# Fitting an antibody Fv to the D-alanyl carrier protein

The chemical problem at this site is that greasy and charged groups sit side by side. The target, the D-alanyl carrier protein of Bacillus licheniformis, presents a largely helical surface with an exposed phenylalanine and several aliphatic side chains among acidic residues. A binder has to cover the hydrocarbon without leaving carboxylates cut off from water and short of partners.

All structures and outcomes here are computer predictions, based on how a model rates the interface, and none is measured.

Target: MDFNQEVLSVLAEVCQDDIVKENPDIDIFEEGILDSFGTVELLLAFESHFNITVPITEFDRDAWNTPNQIIKQLNELR

Starting Fv: VH: EVQLQQSGAELVRPGASVKLSCTTSGFPVRLLIMHWVKQRPEQGLEWIGRLWDDFDETKYDPKFQGKATITVDTSSNTAYLHLSSLTSEDTAVYYCDGLDFLYFLDYWGPGTSVTVSS VL: DIVMTQSPSSLTVTTGEKVTMTCKSSQSLKVNYLGNAYLTWYQQKPGQSPKLLIYWASTRASGVPDRFTGSGSGTDFTLSISGVQAEDLAVYYCQNFDSDGSTFGAGTKLELK

Modelled complex:
Amino acid sequence: MDFNQEVLSVLAEVCQDDIVKENPDIDIFEEGILDSFGTVELLLAFESHFNITVPITEFDRDAWNTPNQIIKQLNELR
Amino acid sequence: EVQLQQSGAELVRPGASVKLSCTTSGFPVRLLIMHWVKQRPEQGLEWIGRLWDDFDETKYDPKFQGKATITVDTSSNTAYLHLSSLTSEDTAVYYCDGLDFLYFLDYWGPGTSVTVSS
Amino acid sequence: DIVMTQSPSSLTVTTGEKVTMTCKSSQSLKVNYLGNAYLTWYQQKPGQSPKLLIYWASTRASGVPDRFTGSGSGTDFTLSISGVQAEDLAVYYCQNFDSDGSTFGAGTKLELK
């Protein structure tokens, strides 16, 4: 499984919703798919699965708001 | 070093209001889940509510709905607890508890004593 | 609303003994993405603010000695102290803390003989 597919799988697991795989341009915050607790769990999942640490201060809901944007951001950090 | 400083003791009359403050140093208050906790004399801990400014989220225990209001001023790095219509039941120590939920780092203030007496 | 029931209400022990206290919730607690319950334990020594001991049911907070062990899942949770020391004199509280809110138990008071 390539990295982008792994990110989508982690997103689907944390969000408990496969829509993130089906529509990777969906805004996960505006659609209520991910809340504040889920956001922190997602950052922890990125650390555990990818060894990527994203400080919550750098997690911008406007720049990290879709699965495709999250993939882009994580590829720039890896 | 992260520290929470709380405002001084309050002696207030029944029916009055009071506003307690909790100032954070060493960390932005907007990133903490700011809890407020009540402890009456010789009693246990009661959760009042919380505010997480970065997510614009505020929650209250139903017992404190209409009694307590939690706010934050990020420019002064200070959280507030407003208590209205005070009665003898409100006589307690009030703690602020700042939680960095990402790393589960927990910071408690020293508490503010509020005494409601006629 | 979740009710957190702690037992016993108090314990009296001598130093070096192992103690166990329990916390029971009225319904199964929510879990994080790793399956660990949103259950915390606090220690409050006389005249002091509470201090976090355990989070996610079993994870020790930074600086907490190895003698403190949290366990449990669902509705039943346990805090154990192996080899109780004089500085462990405190009231111990469990707390459920999740996206819907929070509830403390009534506490277990640990006293030394």
């Amino acid at each position: 499984m390539d990295f982008n597919q792994e990110v989508l799988s982690v997103l689907a697991e944390v969000c408990q919703d496969d829509i993130v795989k089906e529509n990777p341009d969906i805004d996960i915050f505006e659609e209520g798919i991910l809340d504040s607790f889920g956001t922190v769990e997602l950052l922890l999942a990125f650390e555990s699965h990818f060894n990527i640490t994203v400080p919550i201060t750098e997690f911008d809901r406007d720049a990290w708001n879709t699965p495709n944007q999250i993939i882009k951001q994580l590829n720039e950090l890896r | 070093e992260v520290q929470l400083q709380q405002s001084g003791a309050e002696l207030v009359r029944p029916g009055a209001s009071v506003k307690l403050s909790c100032t954070t140093s060493g960390f932005p208050v907007r990133l903490l889940i700011m809890h407020w906790v009540k402890q009456r004399p010789e009693q246990g801990l009661e959760w009042i509510g919380r505010l997480w400014d970065d997510f614009d989220e505020t929650k209250y225990d139903p017992k404190f709905q209409g009694k307590a209001t939690i706010t934050v001023d990020t420019s002064s790095n200070t959280a507030y607890l407003h208590l209205s219509s005070l009665t003898s039941e409100d006589t307690a120590v009030y703690y602020c508890d700042g939680l960095d939920f990402l790393y589960f780092l927990d910071y408690w203030g020293p508490g503010t004593s509020v005494t409601v007496s006629s | 609303d979740i009710v957190m029931t702690q037992s016993p209400s108090s314990l009296t022990v001598t130093t070096g003994e192992k103690v166990t206290m329990t916390c029971k919730s009225s319904q199964s607690l929510k879990v994080n993405y790793l399956g660990n319950a949103y259950l915390t334990w606090y220690q409050q020594k006389p005249g002091q603010s509470p201090k976090l001991l355990i989070y996610w049911a079993s994870t020790r907070a930074s600086g907490v000695p190895d003698r403190f062990t949290g366990s449990g899942s669902g509705t039943d949770f346990t805090l154990s102290i192996s080899g109780v020391q004089a500085e462990d004199l405190a009231v111990y509280y469990c707390q459920n803390f999740d996206s819907d809110g929070s509830t403390f138990g009534a506490g277990t008071k640990l006293e030394l003989k």

Numbering runs sequentially along each chain, with no antibody scheme applied. Binder residues are labelled heavy or light. Each round applies script-chosen mutations to the parent, meaning the best design so far.

## Round 1: light F97W

Light F97W scores level with the parent. This CDR-L3 position rests against target F37 as either phenylalanine or tryptophan. The larger ring finds no additional partner, which may be why it adds nothing, and it is not kept.

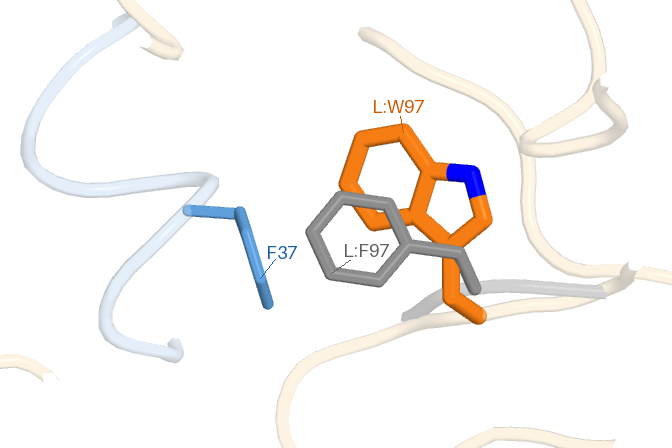
Light F97W near target F37, with the old binder laid onto the new pose; in all close-ups the old side chain is gray, the new one orange and target residues blue. In every panel, a dashed line is a polar contact in that particular model; the text goes by what most predictions agree on, which may be fewer bonds.

## Round 2: light D98E + light S99G

With light D98E + light S99G, predicted binding is about unchanged. CDR-L3 position 98 only grazes target F37 with either acid. Light S99 lies against that ring, whereas glycine just brushes it and target D35. The serine's contact seems to contribute little, and the parent stays.

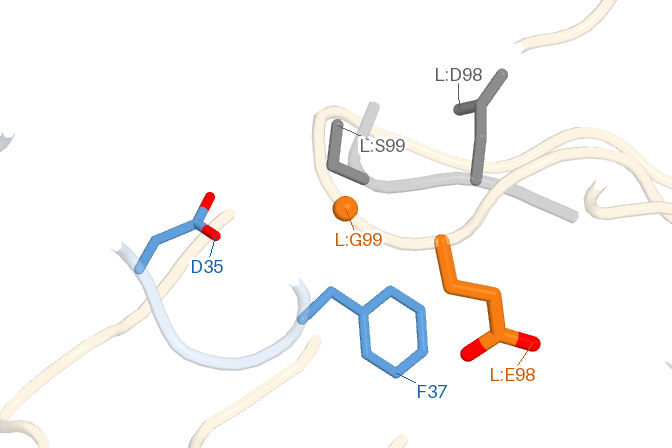
Light D98E and light S99G beside target D35 and F37.

## Round 3: heavy F55L + heavy E57Y + heavy F101E

Heavy F55L + heavy E57Y + heavy F101E scores far below the parent. In the parent's CDR-H2, heavy F55 covers target S36, T39, I56 and R61, and heavy E57 hydrogen bonds to target S36. Heavy F101, in CDR-H3, sits on target F37 and V40.

The variant cannot be placed reliably, so its contacts are unknown. A carboxylate on that hydrophobic pair is a plausible liability, but any of the three mutations could contribute. All are discarded.

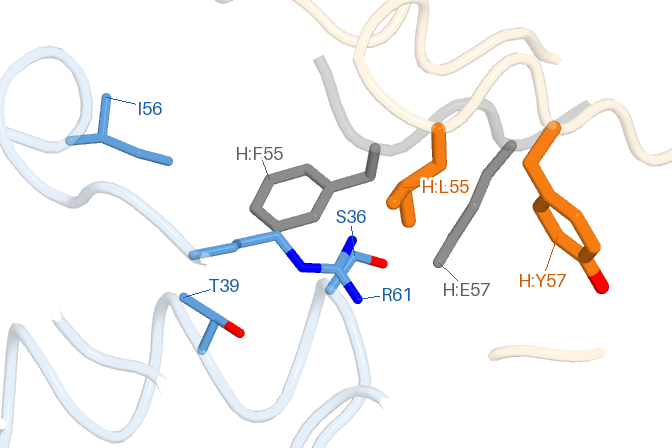
Heavy F55L and heavy E57Y, laid onto the earlier design's pose, with target S36, T39, I56 and R61.

## Round 4: heavy E57L + heavy F101I + light S99F

The combination heavy E57L + heavy F101I + light S99F is a much poorer predicted binder. Again there is no trustworthy bound arrangement to inspect. Leucine cannot reproduce heavy E57's hydrogen bond to target S36, and the other two mutations reshape side chains that meet target F37. Lost bonding or crowding could be responsible, and the set is dropped.

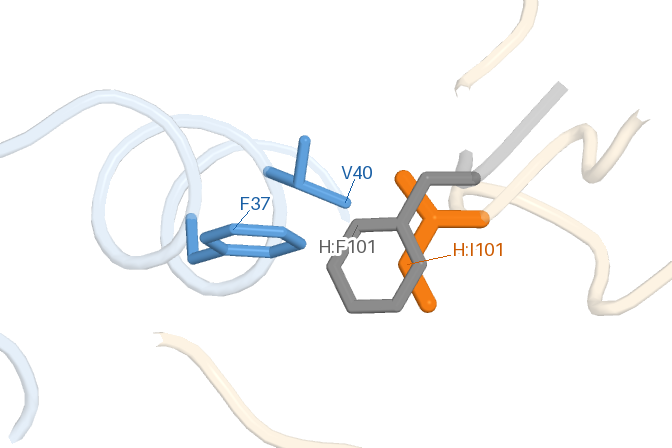
Heavy F101I with target F37 and V40.

## Round 5: heavy F101I + light L34G + light G35R

Heavy F101I + light L34G + light G35R comes out about even with the parent. The Fv settles a little differently, but isoleucine still reaches target F37 and V40. Neither CDR-L1 position holds a consistent contact before or after.

Isoleucine is tolerated here, which points suspicion for round 4 toward heavy E57L, light S99F or the combination. The parent is unchanged.

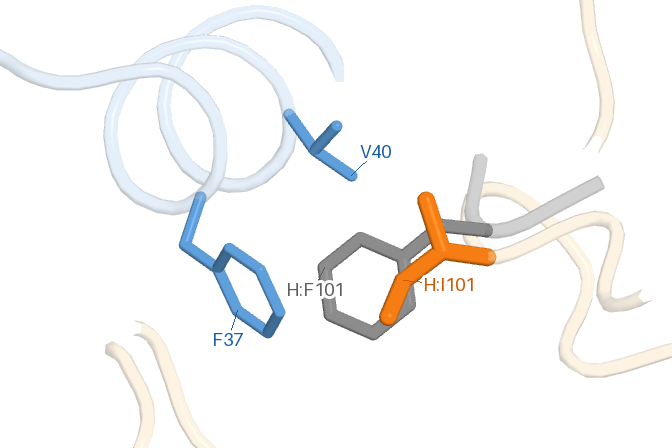
Heavy F101I alongside target F37 and V40.

## Round 6: light S99G

On its own, light S99G makes no appreciable difference to predicted binding. As in round 2, the serine's contact with target F37 gives way to glancing contacts with target D35 and F37. This side chain looks dispensable in the present parent, but removing it gains nothing, so serine stays.

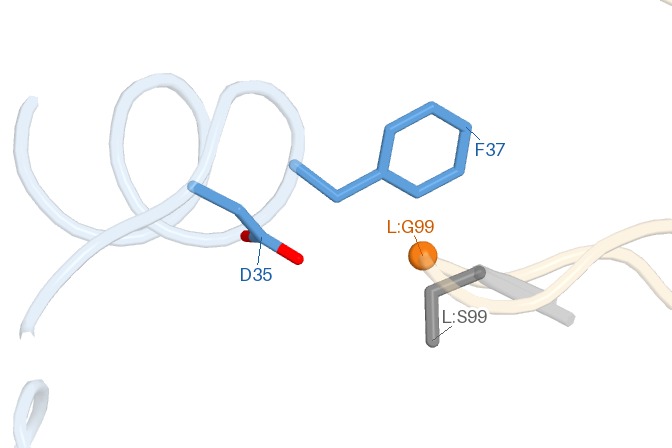
Light S99G next to target D35 and F37.

## Round 7: heavy D54A + light Y33R

Heavy D54A + light Y33R scores above the parent. Light Y33, in CDR-L1, lies across target E41, L44 and A45, with a backbone hydrogen bond to E41. Arginine keeps that bond and gives up the L44 and A45 contacts, but forms a salt bridge to E41 as the Fv repositions somewhat.

Heavy position 54 has no stable contact either way, although removing its charge might ease repulsion from this acidic target. The two effects cannot be separated, and both mutations enter the new parent.

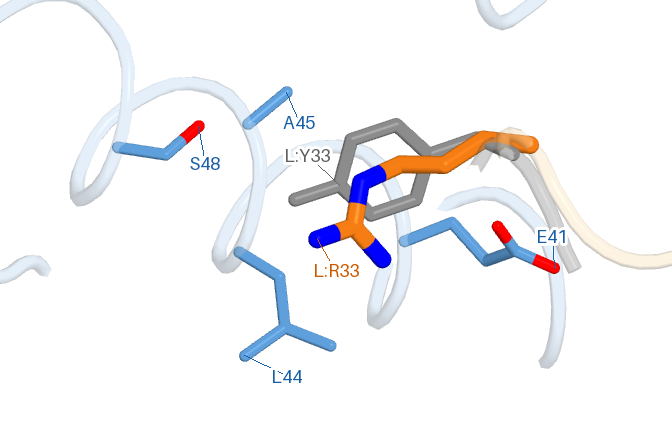
Light Y33R with target E41, L44, A45 and S48.

## Round 8: heavy A54P + heavy E57Y + light Y38K

Predicted binding falls far below the parent's with heavy A54P + heavy E57Y + light Y38K. Light Y38, in CDR-L1, normally touches target F37 and hydrogen bonds to target E41. The variant docks differently, with the lysine bonding to target T57's backbone and pairing with target E58.

The proline now meets target V40, while heavy Y57 loses the bond to target S36. These new contacts apparently cannot make up for the original arrangement, and nothing is kept.

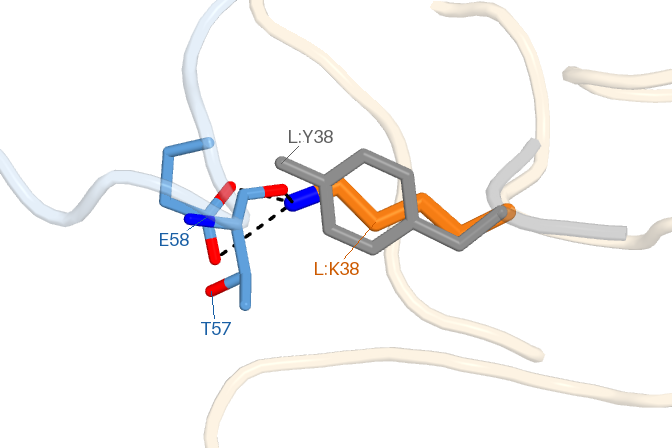
Light Y38K with target T57 and E58, the old binder laid onto the new pose.

## Round 9: heavy R30A + heavy F101Y + light F97L

Heavy R30A + heavy F101Y + light F97L gives a better predicted binder. Heavy Y101 preserves the contacts with target F37 and V40 and adds a hydrogen bond to target E41, while light R33 loses its salt bridge to that glutamate. Light L97 still meets target F37, and the CDR-H1 alanine gives up only a faint contact with target T57.

The added hydroxyl is an attractive explanation, since it offers the acid a partner without sacrificing the ring. It is not tested alone here, and all three mutations carry forward.

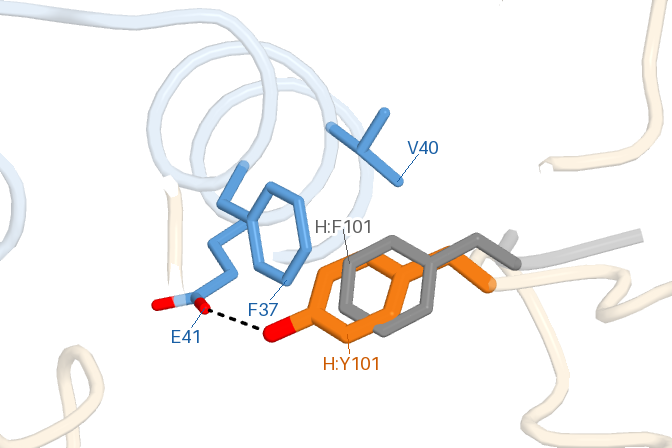
Heavy F101Y with target F37, V40 and E41.

## Round 10: light R33Y

The reversion light R33Y scores above the parent. Arginine, now without its salt bridge, touches target V14 and E41. Tyrosine keeps both contacts and the backbone bond to E41, and extends over target L44 and A45. Broader hydrophobic coverage probably explains the gain, and this becomes the parent.

Arginine may have suited the round 7 background, or heavy D54A may have supplied that improvement.

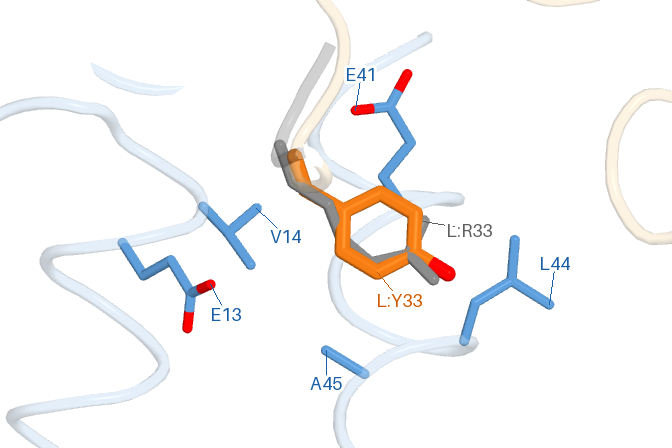
Light R33Y among target E13, V14, E41, L44 and A45.

## Round 11: light Y38D

Light Y38D is a poorer predicted binder than the parent. The tyrosine contacts target F37 and E41 and hydrogen bonds to the latter, whereas aspartate holds neither. Other contacts lapse too: heavy Y101's packing against target E41, light Y33's against target L44, and light S99's against target D35.

A short acid probably leaves a gap and may repel the glutamate. Tyrosine stays.

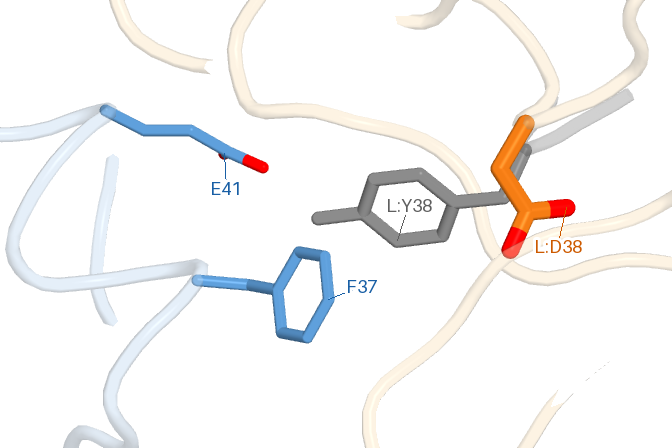
Light Y38D with target F37 and E41.

## Round 12: heavy F55V + heavy L102W

Heavy F55V + heavy L102W roughly ties the parent. Heavy F55 spans target S36, T39, V40 and I56, of which valine retains only I56. In CDR-H3, tryptophan contacts target L43 and L44 where leucine met V40 and L44. Heavy L31 also loses target I56, and light Y33 loses target L44.

The larger residue may offset the smaller one, or both positions may be forgiving. Neither mutation is adopted.

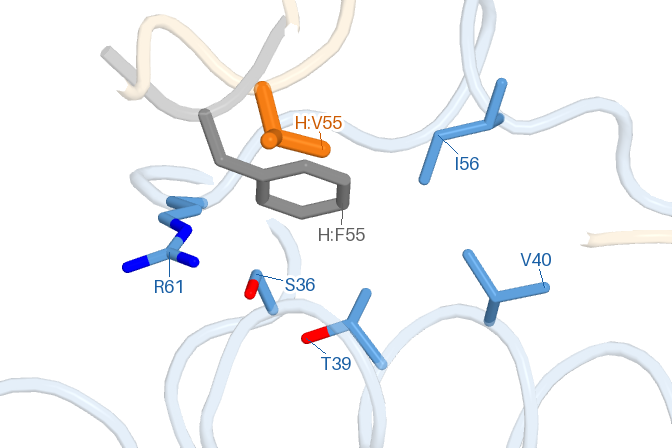
Heavy F55V with target S36, T39, V40, I56 and R61.

## Round 13: heavy F55S + light Y38R

The pair heavy F55S + light Y38R scores far below the parent. Serine trades the phenylalanine's broad coverage for a backbone hydrogen bond to target R61, and heavy L31 loses target I56. Light R38 still touches target F37 and E41, now with a salt bridge to E41, and heavy E57 gains a bond to target S36's backbone.

The added polar contacts apparently fail to compensate for two lost rings. The blame cannot be divided, and both mutations are rejected.

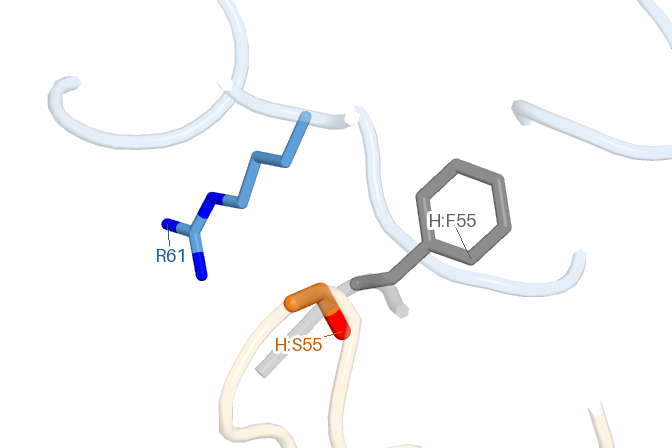
Heavy F55S near target R61, with the old binder laid onto the new pose.

## Round 14: heavy E57T + heavy Y101F + light N32H

With heavy E57T + heavy Y101F + light N32H, the design scores below the parent. Threonine loses the bond to target S36, and phenylalanine keeps target F37 and V40 but lets go of E41.

In CDR-L1, histidine rests on target E41, which asparagine only skimmed, and light Y33 gains target E13 while losing L44. Light V31's backbone bond to target Q16 and light Y38's packing against target E41 also disappear. The missing hydrogen bonds are a likely cost, and the parent stands.

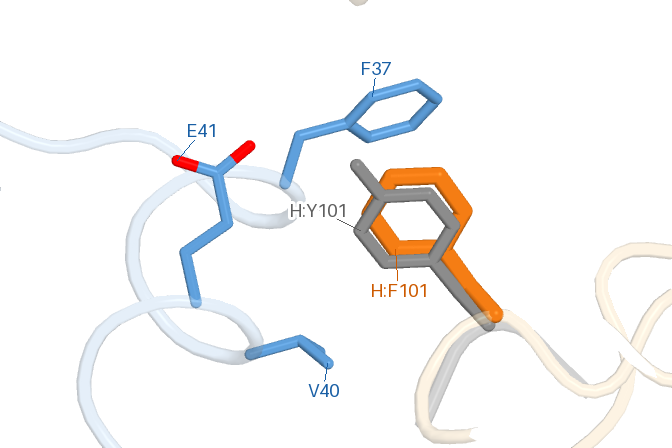
Heavy Y101F with target F37, V40 and E41.

## Round 15: light Y33L + light D98I

Light Y33L + light D98I makes a poorer predicted binder. Leucine retains target V14 and E41, including the backbone bond, but falls short of target L44 and A45. Light position 98 remains marginal to target F37. The shorter reach at light 33 is the likelier cause, in line with round 10, and neither mutation is kept.

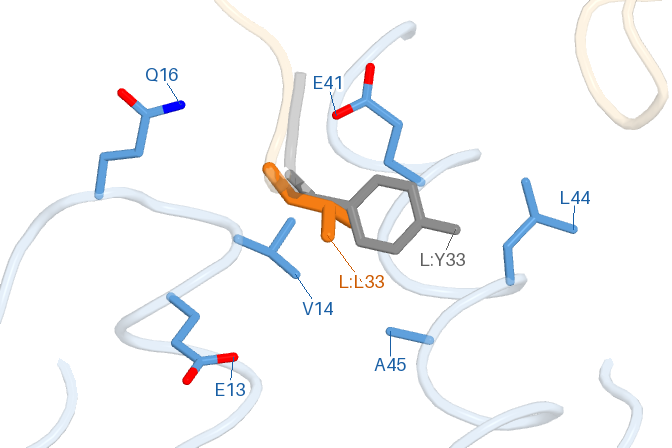
Light Y33L among target E13, V14, Q16, E41, L44 and A45.

## Round 16: heavy Y101D + light D98S

Heavy Y101D + light D98S scores far below the parent. The aspartate abandons target F37, V40 and E41 and touches I56 instead. Heavy F55 and heavy L102 both lose target V40, and heavy L31 loses target I56, while light N32 gains target E41. Light position 98 stays peripheral.

Aspartate seems doubly unsuitable, bringing charge to a hydrophobic patch that is also next to an acid. The pair is discarded.

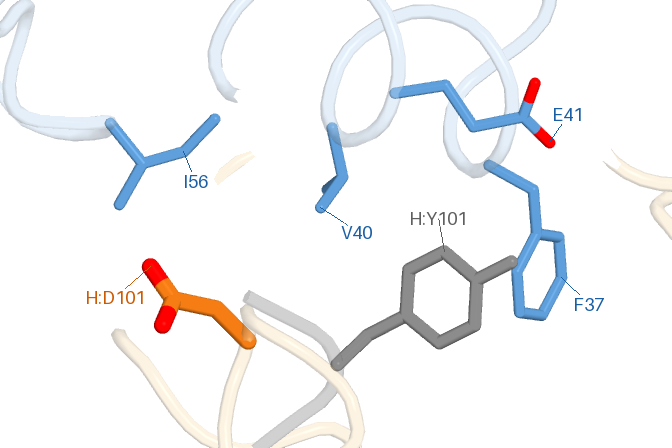
Heavy Y101D with target F37, V40, E41 and I56.

## Round 17: heavy Y101L

Heavy Y101L alone scores below the parent. Leucine covers target F37 and V40 but offers no hydrogen bond to E41. Light Y33 gains target E13 and cedes L44, which light W56 picks up. Heavy F55 loses target V40, and light V31 loses its bond to target Q16.

This isolates a preference for tyrosine over leucine, so tyrosine stays. Because isoleucine roughly matched phenylalanine in round 5, the hydroxyl probably matters more than aromaticity alone.

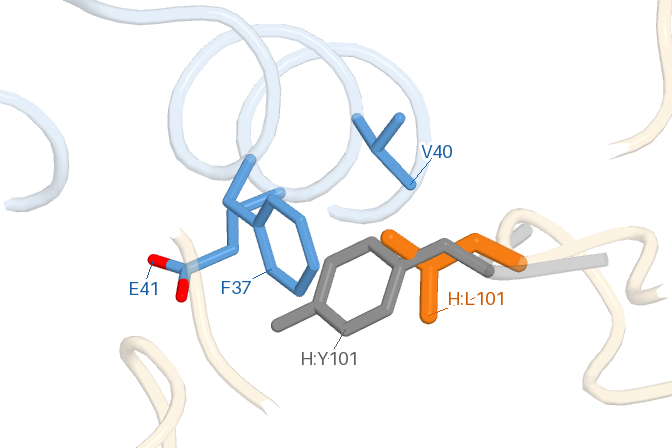
Heavy Y101L with target F37, V40 and E41.

## The resulting design

The best design comes from round 10 and carries heavy R30A + heavy D54A + heavy F101Y + light F97L. It is a far better predicted binder than the starting Fv, with a confidently modelled interface.

Final Fv: VH: EVQLQQSGAELVRPGASVKLSCTTSGFPVALLIMHWVKQRPEQGLEWIGRLWDAFDETKYDPKFQGKATITVDTSSNTAYLHLSSLTSEDTAVYYCDGLDYLYFLDYWGPGTSVTVSS VL: DIVMTQSPSSLTVTTGEKVTMTCKSSQSLKVNYLGNAYLTWYQQKPGQSPKLLIYWASTRASGVPDRFTGSGSGTDFTLSISGVQAEDLAVYYCQNLDSDGSTFGAGTKLELK

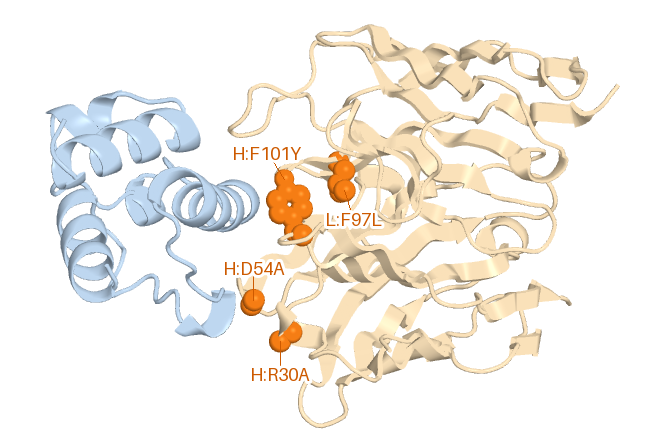
The whole final complex, with the target pale blue, the binder pale orange and side chains that differ from the start as orange spheres.

## What this target wants

The predictions favor hydrophobic cover for target F37 and V40, together with neutral hydrogen bond donors for target E41. Tyrosines at heavy 101 and light 38 each contact F37 and bond to E41. A third, light Y33, bonds to E41 through its backbone and spans target V14, L44 and A45. Single mutations support tyrosine at all three positions.

Around these, heavy W52 and F55 cover the target S36 and V40 region, and heavy L102 meets target V40 and L44. Heavy I33, heavy R50 and light L97 help surround target F37. Heavy E57's bond to target S36 looks worth preserving, since every variant replacing it scores lower, though always alongside other mutations. Light 97 accepts several hydrophobic side chains, and light 99 tolerates glycine in the starting design.

The predictions disfavor acids at heavy 101 or light 38, and leucine in place of the tyrosines at heavy 101 or light 33. Variants with a positive charge at light 38 also fare badly, so a salt bridge alone is a weak reason to give up a well-placed ring on this target.